# Side-chain replacements in a nanobody against a TfoX N-terminal domain-containing protein

A glutamate stood out at the target site, a charged residue on a helix face otherwise rich in leucine and alanine. A loop and nearby strands completed the surface. The target was a TfoX N-terminal domain-containing protein from Actinomycetes, possibly a single domain of it.

Target sequence: MTDRDRPGNQASLALLETLAARFSEDPLVESGTMFRSPGMKVGGKIFAFLGGGDRLIVKIPRHRAEAIIAAGEAEPVTMGTRTMKEWVAYPAVPDEPQETEQRWSRAVDEAYAYVKSLGSE

Starting nanobody (VHH): QLQLQESGPGLVKPSETLSLTCTVSGGSISSWRYYWSWIRQPPGKGLEWIGHIGLLGSILYNPSLENRVTISVDTSKNQFSLKLSSVTAADTAVYYCARNNLRTRPGELPDYRGQGTLVTVSS

Modelled complex:
Amino acid sequence: MTDRDRPGNQASLALLETLAARFSEDPLVESGTMFRSPGMKVGGKIFAFLGGGDRLIVKIPRHRAEAIIAAGEAEPVTMGTRTMKEWVAYPAVPDEPQETEQRWSRAVDEAYAYVKSLGSE
Amino acid sequence: QLQLQESGPGLVKPSETLSLTCTVSGGSISSWRYYWSWIRQPPGKGLEWIGHIGLLGSILYNPSLENRVTISVDTSKNQFSLKLSSVTAADTAVYYCARNNLRTRPGELPDYRGQGTLVTVSS
């Protein structure tokens, strides 16, 4: 059984798909994968994906990532012993689906704007 | 122009597996901007959403059916398929494959639907 087949994981996937639909008008946006997980790209670069443990993982500027981790609003993302400087994780809160949607919506919008701006340079 | 065509046996015995294929022409099922669904209409009843291939490639099912349903994709043939196991007379219905644009919700009216195929579950 894969993570995508479990009931909780299916709800997180459905939420990510709802958020993805909001970018329907941008021809630079497409689906993609990161570490075999579903995600979204803009201009060929991943800006959001669903990580293990039902966490939304997004790319944002380093100073912003540091600030929201320090504020306890998001979690750091690690690869082995290394903390990724421009990535943060937002866990789903299963008992609070509206709060999860609002938080993930803001995170996805911020990451989209940041990563899209990197391609326009 | 886009067309969807259901195919498969019209008669299935109780306890066996219902198996249908949707062949898509005039468009690609690989496009992420649409999702592709199976729906059914039992005699005298409304439409029931069975499941879909989501925008990000994930497959999502109606919770009432998820223990018995499998949806699969064959992108090389531009087809997607439905298997429903352990059928009973309650599964007799007209089955449709469909495409929804990404602004509609599961169970809402699709923008394209096949003509439908009647599957009767009978001994």

All structures and binding outcomes here were predicted by computation, and none was measured. At each step, a script made one or two replacements in the parent sequence, meaning the best design up to that point. Numbering ran sequentially along each chain and followed no antibody scheme.

## Step 1. L56H

With L56H in CDR2, the modelled interaction got weaker, and the replacement was dropped. The binder's Leu56 had nestled between the target's helix (Leu16, Glu17, Ala20) and strands (Ser31, Pro38). The variant could not be placed reliably, but a polar ring was probably a poor match for this largely nonpolar hollow.

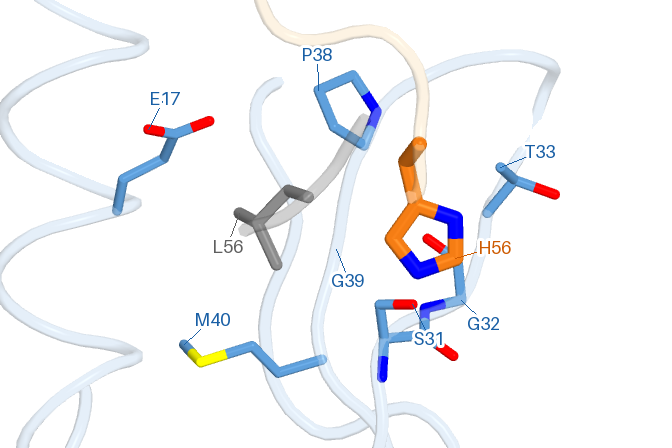
L56H laid onto the parent's pose, with the old side chain gray, the new one orange and target residues, including Glu17, Ser31 and Pro38, blue. Dashes in these pictures mark polar contacts in a single prediction; only those that persist from model to model count as bonds in the text.

## Step 2. R103A

R103A in CDR3 left predicted affinity about the same, so the parent sequence stood. The binder's Arg103 had only grazed Glu25 of the target. The alanine variant's pose was uncertain, though the result suggested that the long, charged side chain contributed little in this parent.

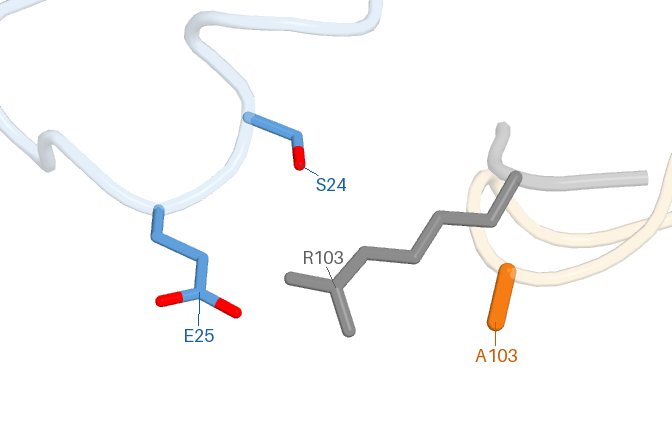
R103A beside target residues Ser24 and Glu25.

## Step 3. L56G and L60E

The CDR2 pair L56G and L60E scored below the parent sequence and was set aside. Glycine removed the side chain that had filled the hollow, while glutamate put a charge where leucine had rested on the target's Ala14. Either loss of nonpolar contact could have mattered, and no dependable pose emerged.

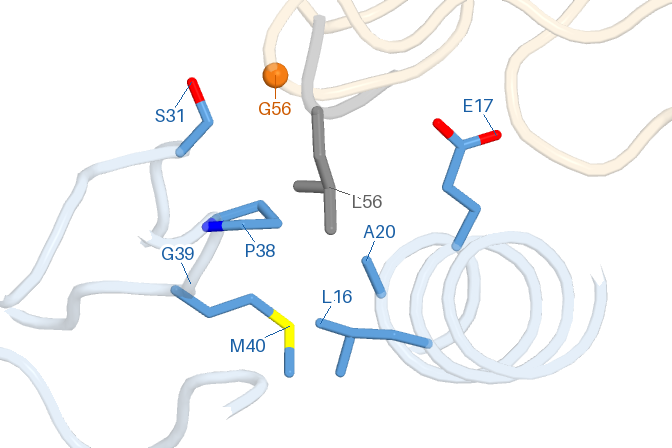
L56G overlaid on the parent's pose, among target residues Leu16, Glu17, Ala20 and Pro38.

## Step 4. W32L and R33Y

Together, W32L and R33Y in CDR1 were predicted to destabilize the complex, and neither was kept. The binder's Trp32 had covered target residues Ala20, Val29, Glu30 and Ser31 and hydrogen-bonded to the Val29 backbone. Its neighbor Arg33 had bonded to the target backbone at Ser24, Asp26 and Val29. Leucine offered less surface and tyrosine fewer hydrogen-bond donors, but the variant's placement was unresolved and the effects could not be separated.

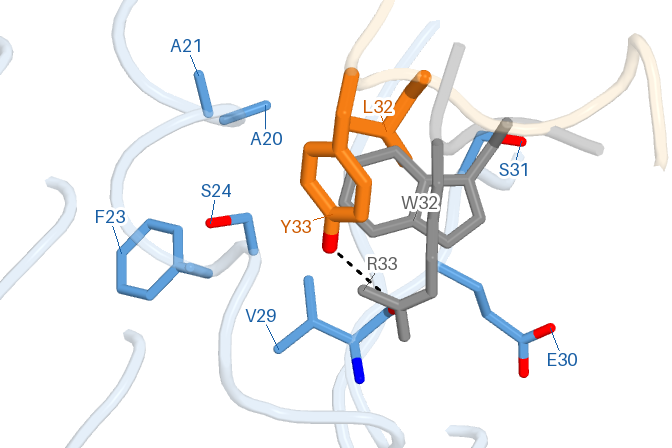
W32L and R33Y with target residues Ala20, Ser24, Val29, Glu30 and Ser31.

## Step 5. W32R

W32R lowered predicted affinity and was not carried forward. No trustworthy pose showed where the arginine went. Although the target's Glu30 offered an opposite charge nearby, a flexible cation seemed a poor substitute for a flat ring lying across Ala20 and Val29.

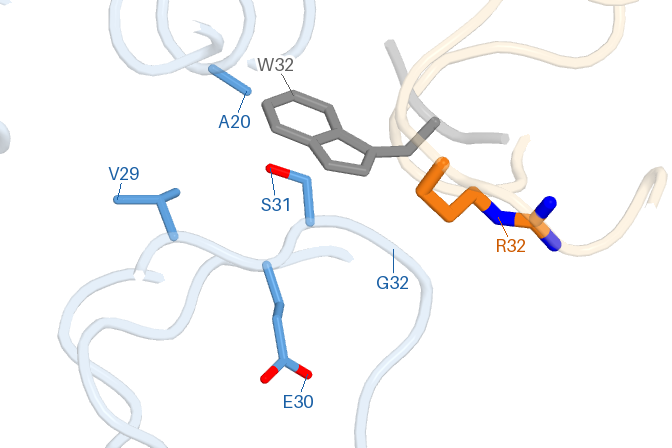
W32R near target residues Ala20, Val29, Glu30 and Ser31.

## Step 6. L56M

L56M scored about level with the parent sequence, which kept its leucine. Methionine, nonpolar and similar in size, could plausibly have filled the same space by the target's Leu16, Ala20 and Pro38, although the model was too uncertain to confirm this.

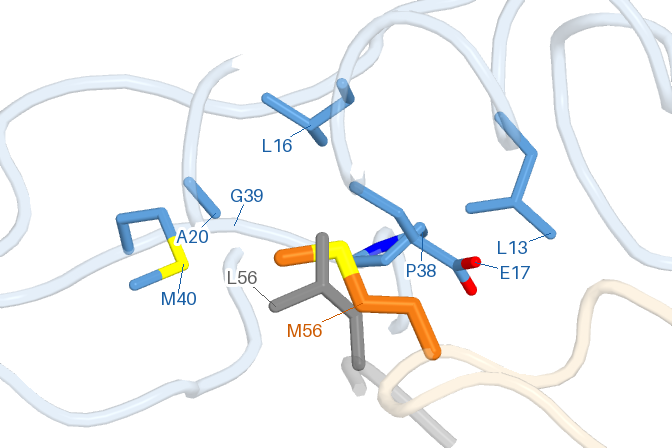
L56M among target residues Leu13, Leu16, Ala20, Pro38 and Met40.

## Step 7. L56K

The replacement L56K was computed to be unfavorable and was discarded. Its binding geometry remained undetermined. Lysine resembles methionine in length and flexibility, so their different outcomes pointed to the cost of burying a charge between the target's helix and strands.

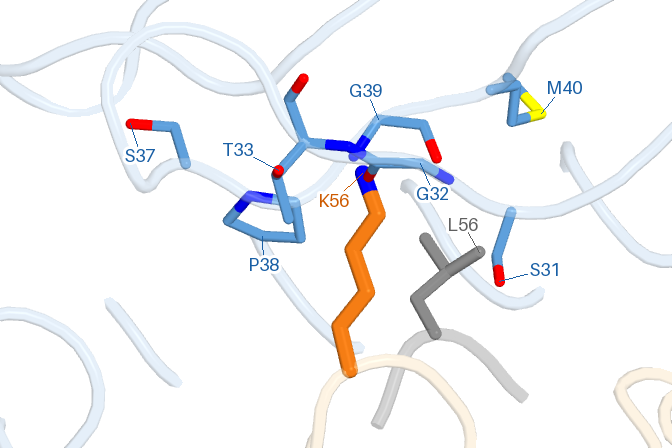
L56K superimposed on the parent's pose, near target residues Ser31, Pro38 and Met40.

## Step 8. R33K

R33K made no clear difference to the modelled interaction, and arginine stayed. Lysine retained the hydrogen bond to the target backbone at Ser24 but lacked those at Asp26 and Val29. A positively charged donor reaching this loop appeared to serve about as well as arginine's wider network.

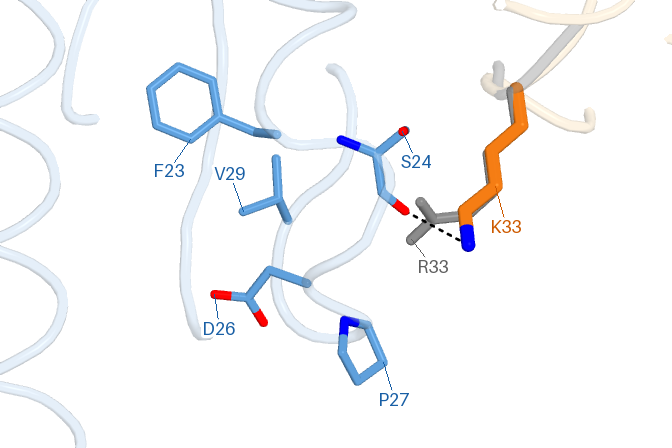
R33K facing target residues Ser24, Asp26, Pro27 and Val29.

## Step 9. G54I and L60W

When G54I and L60W were made in CDR2, predicted affinity fell, and the parent sequence was retained. The binder's Gly54 had lain just within reach of the target's Glu17, and its Leu60 against Ala14. Both replacements added bulk and may have crowded the helix, but the variant had no reliable pose and neither was tested alone.

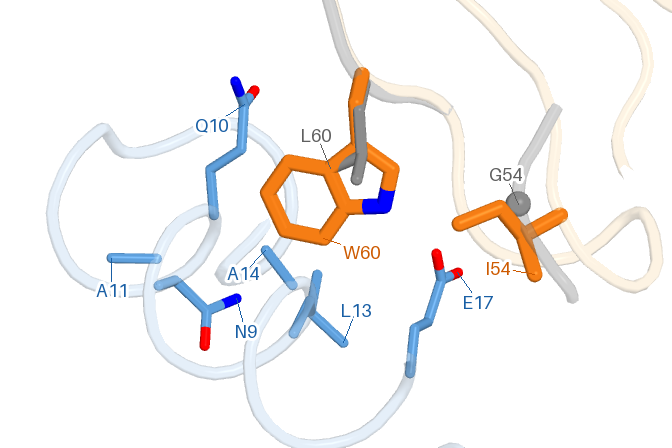
G54I and L60W laid onto the parent's pose, along target residues Gln10, Leu13, Ala14 and Glu17.

## Step 10. L56S and L102T

Combining L56S in CDR2 with L102T in CDR3 weakened the modelled interaction, so both leucines remained. One had occupied the hollow, and the other had leaned on the target's Ala21 and Ser24. Smaller, polar side chains presumably covered these surfaces less well, though the complex was poorly defined and the share of each was unknown.

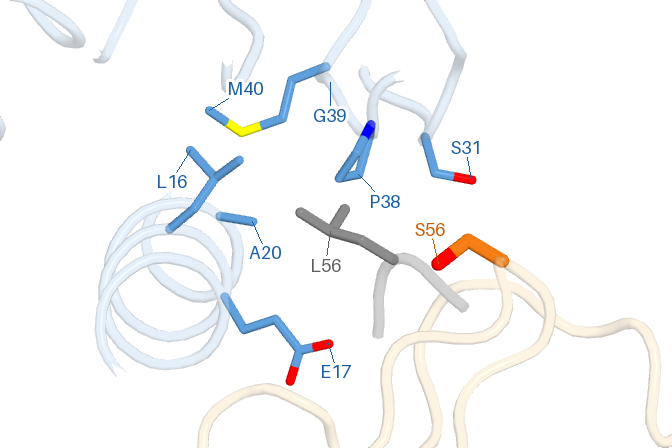
L56S overlaid on the parent's pose, with target residues Leu16, Ala20, Ser31 and Pro38.

## Step 11. L55Y

L55Y in CDR2 scored far above the parent sequence, and the variant took its place. Leucine had contacted the target's Ala21. Tyrosine lay against Glu17 instead, while its main chain kept the hydrogen bond to that residue.

The pose also shifted. The binder's Ser58 gained contact with target Ala14 and a hydrogen bond to Glu17, and its Ile59 backbone bonded to target Gln10. In exchange, the binder lost the hydrogen bonds from Trp32 to target Val29 and from Arg33 to target Asp26, along with the Leu56 contact with target Ser31. The benefit may therefore have come from a better seating of CDR2 along the helix as much as from the ring itself.

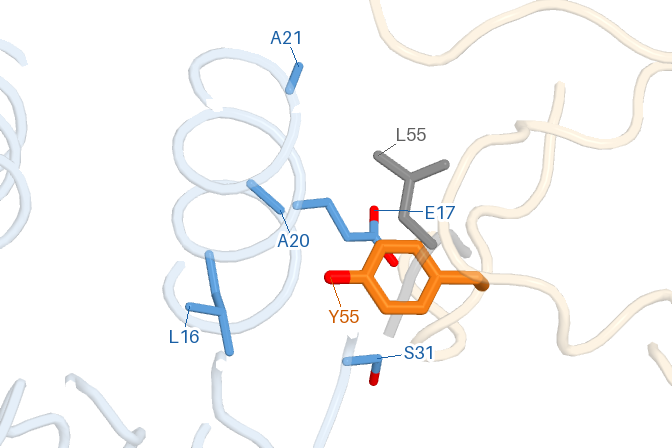
L55Y beside target residues Leu16, Glu17, Ala20 and Ala21.

## Step 12. R103H

R103H was predicted to stabilize the complex and entered the parent sequence. In the shifted pose, the binder's Arg103 had formed a salt bridge with target Glu25, whereas histidine hydrogen-bonded to target Ser24. The CDR1 bonds to the target backbone at Val29 and Asp26 returned, and the binder's Trp32 traded contact with Ala20 for Met40. Exposed salt bridges often yield little in water, and the shorter side chain may have let the neighboring loop settle.

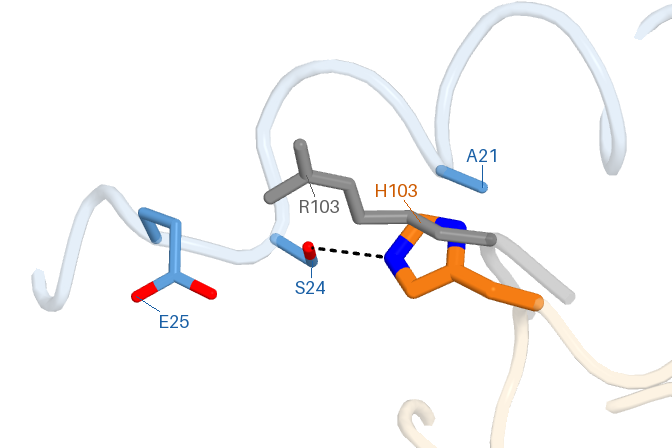
R103H with target residues Ala21, Ser24 and Glu25.

## Step 13. W32F and L102I

With W32F and L102I, predicted affinity was higher, and both were carried forward. Phenylalanine gave up tryptophan's hydrogen bond to target Val29 and its contact with Ser31, but added Ala20, Ala21 and Phe23 while keeping Ser24, Val29, Glu30 and Met40. The backbone of the binder's Ser30 gained a hydrogen bond to target Ser31. Isoleucine touched target Ala21 just as leucine had. The contact changes centered on the smaller ring, but neither replacement was isolated.

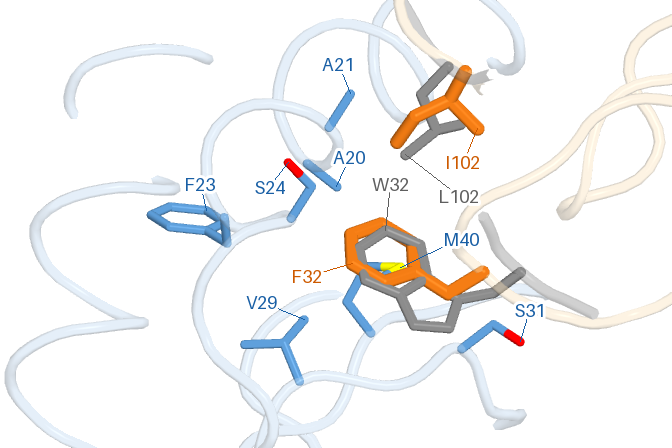
W32F and L102I against target residues Ala20, Ala21, Phe23, Val29 and Met40.

## Step 14. H103R

The reversal H103R scored below the parent sequence, so histidine stayed. Arginine recovered the salt bridge to target Glu25 at the expense of the hydrogen bond to Ser24. This agreed with step 12 and suggested that, in this pose, a compact polar contact suited the site better than the charge pair.

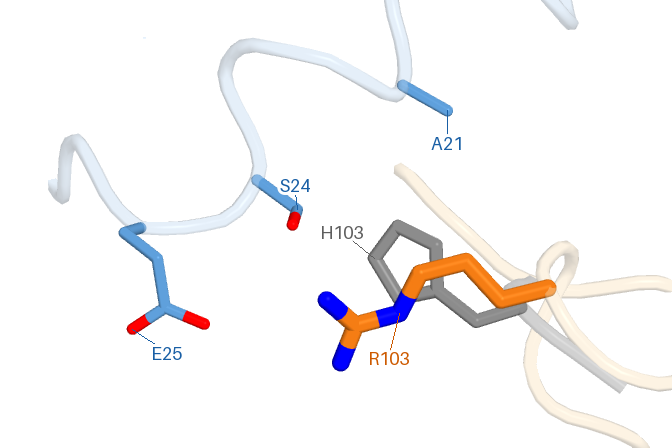
H103R near target residues Ala21, Ser24 and Glu25.

## Step 15. Y55P

Y55P made the modelled interaction far weaker and was rejected. Tyrosine had lain against the target's Glu17 and Met40 and hydrogen-bonded to the Glu17 backbone, while proline kept only the packing against Glu17. The binder's Phe32 moved off target Ala21 and Ser24 toward Ser31, and its Ser30 lost the bond to that residue. New contacts from binder Leu56 to target Ser31 and Gly39 did not compensate. Proline's short, rigid ring and lack of a hydrogen-bond donor probably disturbed the fit of both loops.

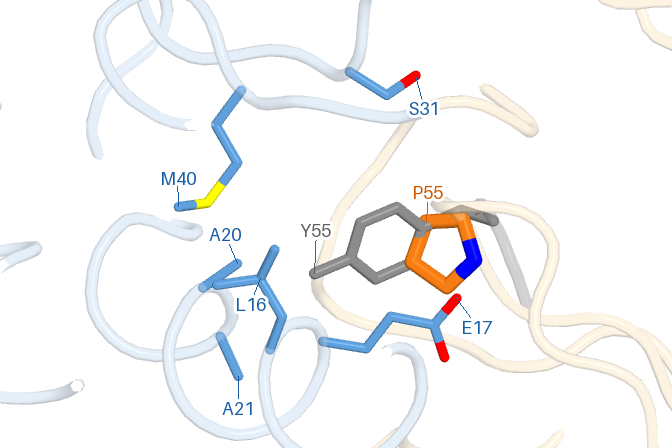
Y55P among target residues Glu17, Ala21, Ser31 and Met40.

## Step 16. F32H and I102R

The pair F32H and I102R was computed to be strongly unfavorable, leaving the parent sequence unchanged. Phenylalanine had spanned a largely nonpolar target patch including Ala20, Phe23 and Met40, with isoleucine alongside on Ala21. The variant could not be positioned with confidence. Added polarity at either site was a plausible cause.

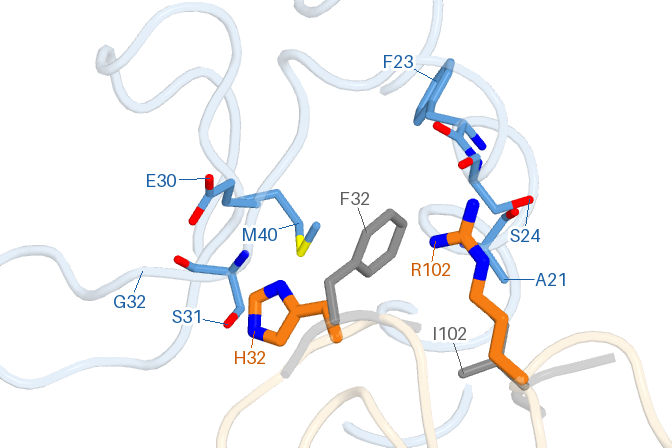
F32H and I102R superimposed on the parent's pose, with target residues Ala21, Phe23, Ser24 and Met40.

## Step 17. Y55R and S58Y

After Y55R and S58Y in CDR2, predicted affinity was much lower, and neither was retained. The binder's Ser58 had fitted against target Leu13 and Ala14, bonding to Glu17 through both backbone and side chain. A bulky ring there, or the loss of the ring at position 55, could have upset the arrangement around Glu17, but no credible pose was available to check.

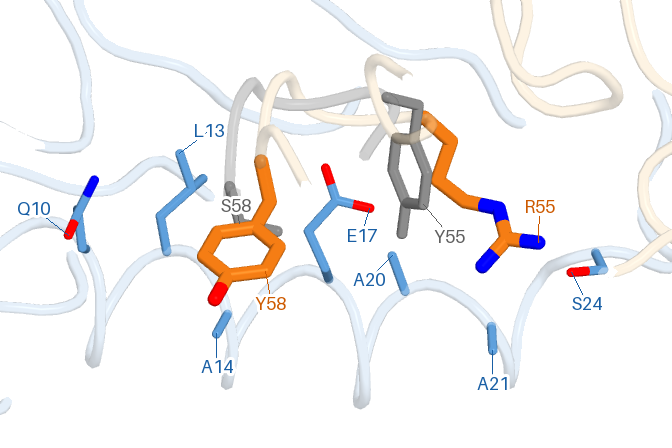
Y55R and S58Y along target residues Leu13, Ala14, Glu17 and Ala21.

## Step 18. I59T

I59T in CDR2 was computed to be roughly neutral and was not adopted. Isoleucine's backbone hydrogen bond to target Gln10 faded to a glancing contact. The binder's Tyr55 lost its bond to the Glu17 backbone and swapped target Met40 for Ala20, while its Phe32 left target Ala21 and its Arg33 gained a bond to the Val29 backbone. These changes apparently offset one another.

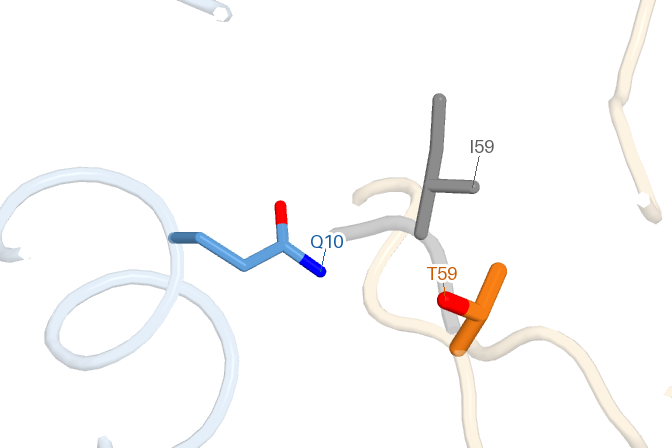
I59T beside target residue Gln10.

## The resulting design and what the predictions favored

The best design overall came from step 13 and carried W32F, L55Y, L102I and R103H. It scored far above the start, with moderate confidence in its predicted interface.

Final sequence: QLQLQESGPGLVKPSETLSLTCTVSGGSISSFRYYWSWIRQPPGKGLEWIGHIGYLGSILYNPSLENRVTISVDTSKNQFSLKLSSVTAADTAVYYCARNNIHTRPGELPDYRGQGTLVTVSS

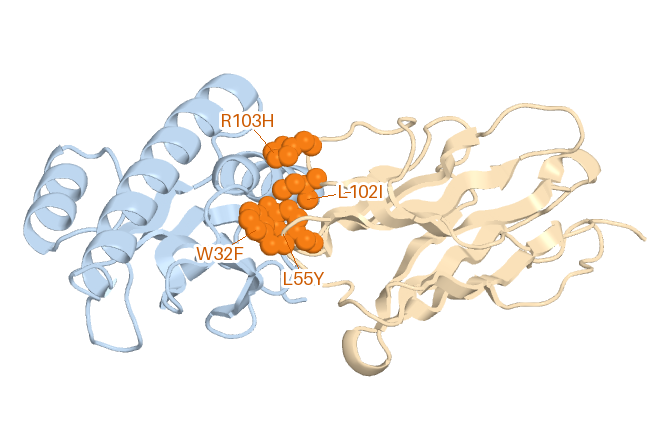
The whole final complex, with the target pale blue, the binder pale orange and side chains that differ from the start shown as orange spheres.

The predictions favored a CDR2 wrapped around the target's Glu17, with hydrogen bonds from the backbone of binder residues Leu56, Gly57 and Ser58 and from the serine side chain. Tyrosine was strongly preferred to leucine or proline at position 55. Position 56 called for a nonpolar side chain, leucine or methionine, between the target's helix and strands.

In CDR1, the models favored a hydrophobic aromatic ring at 32 and either arginine or lysine at 33 to reach the target's loop backbone. In CDR3, they favored an aliphatic residue at 102 on target Ala21 and histidine at 103 beside target Ser24. The support for phenylalanine at 32 and isoleucine at 102 applied only to the pair.

The predictions argued against histidine or lysine at binder position 56, arginine at 32, proline at 55, and exchanging His103 for an arginine salt bridge. Less directly, paired replacements cautioned against added bulk at 54, 58 and 60, and against polar side chains at 60 and 102.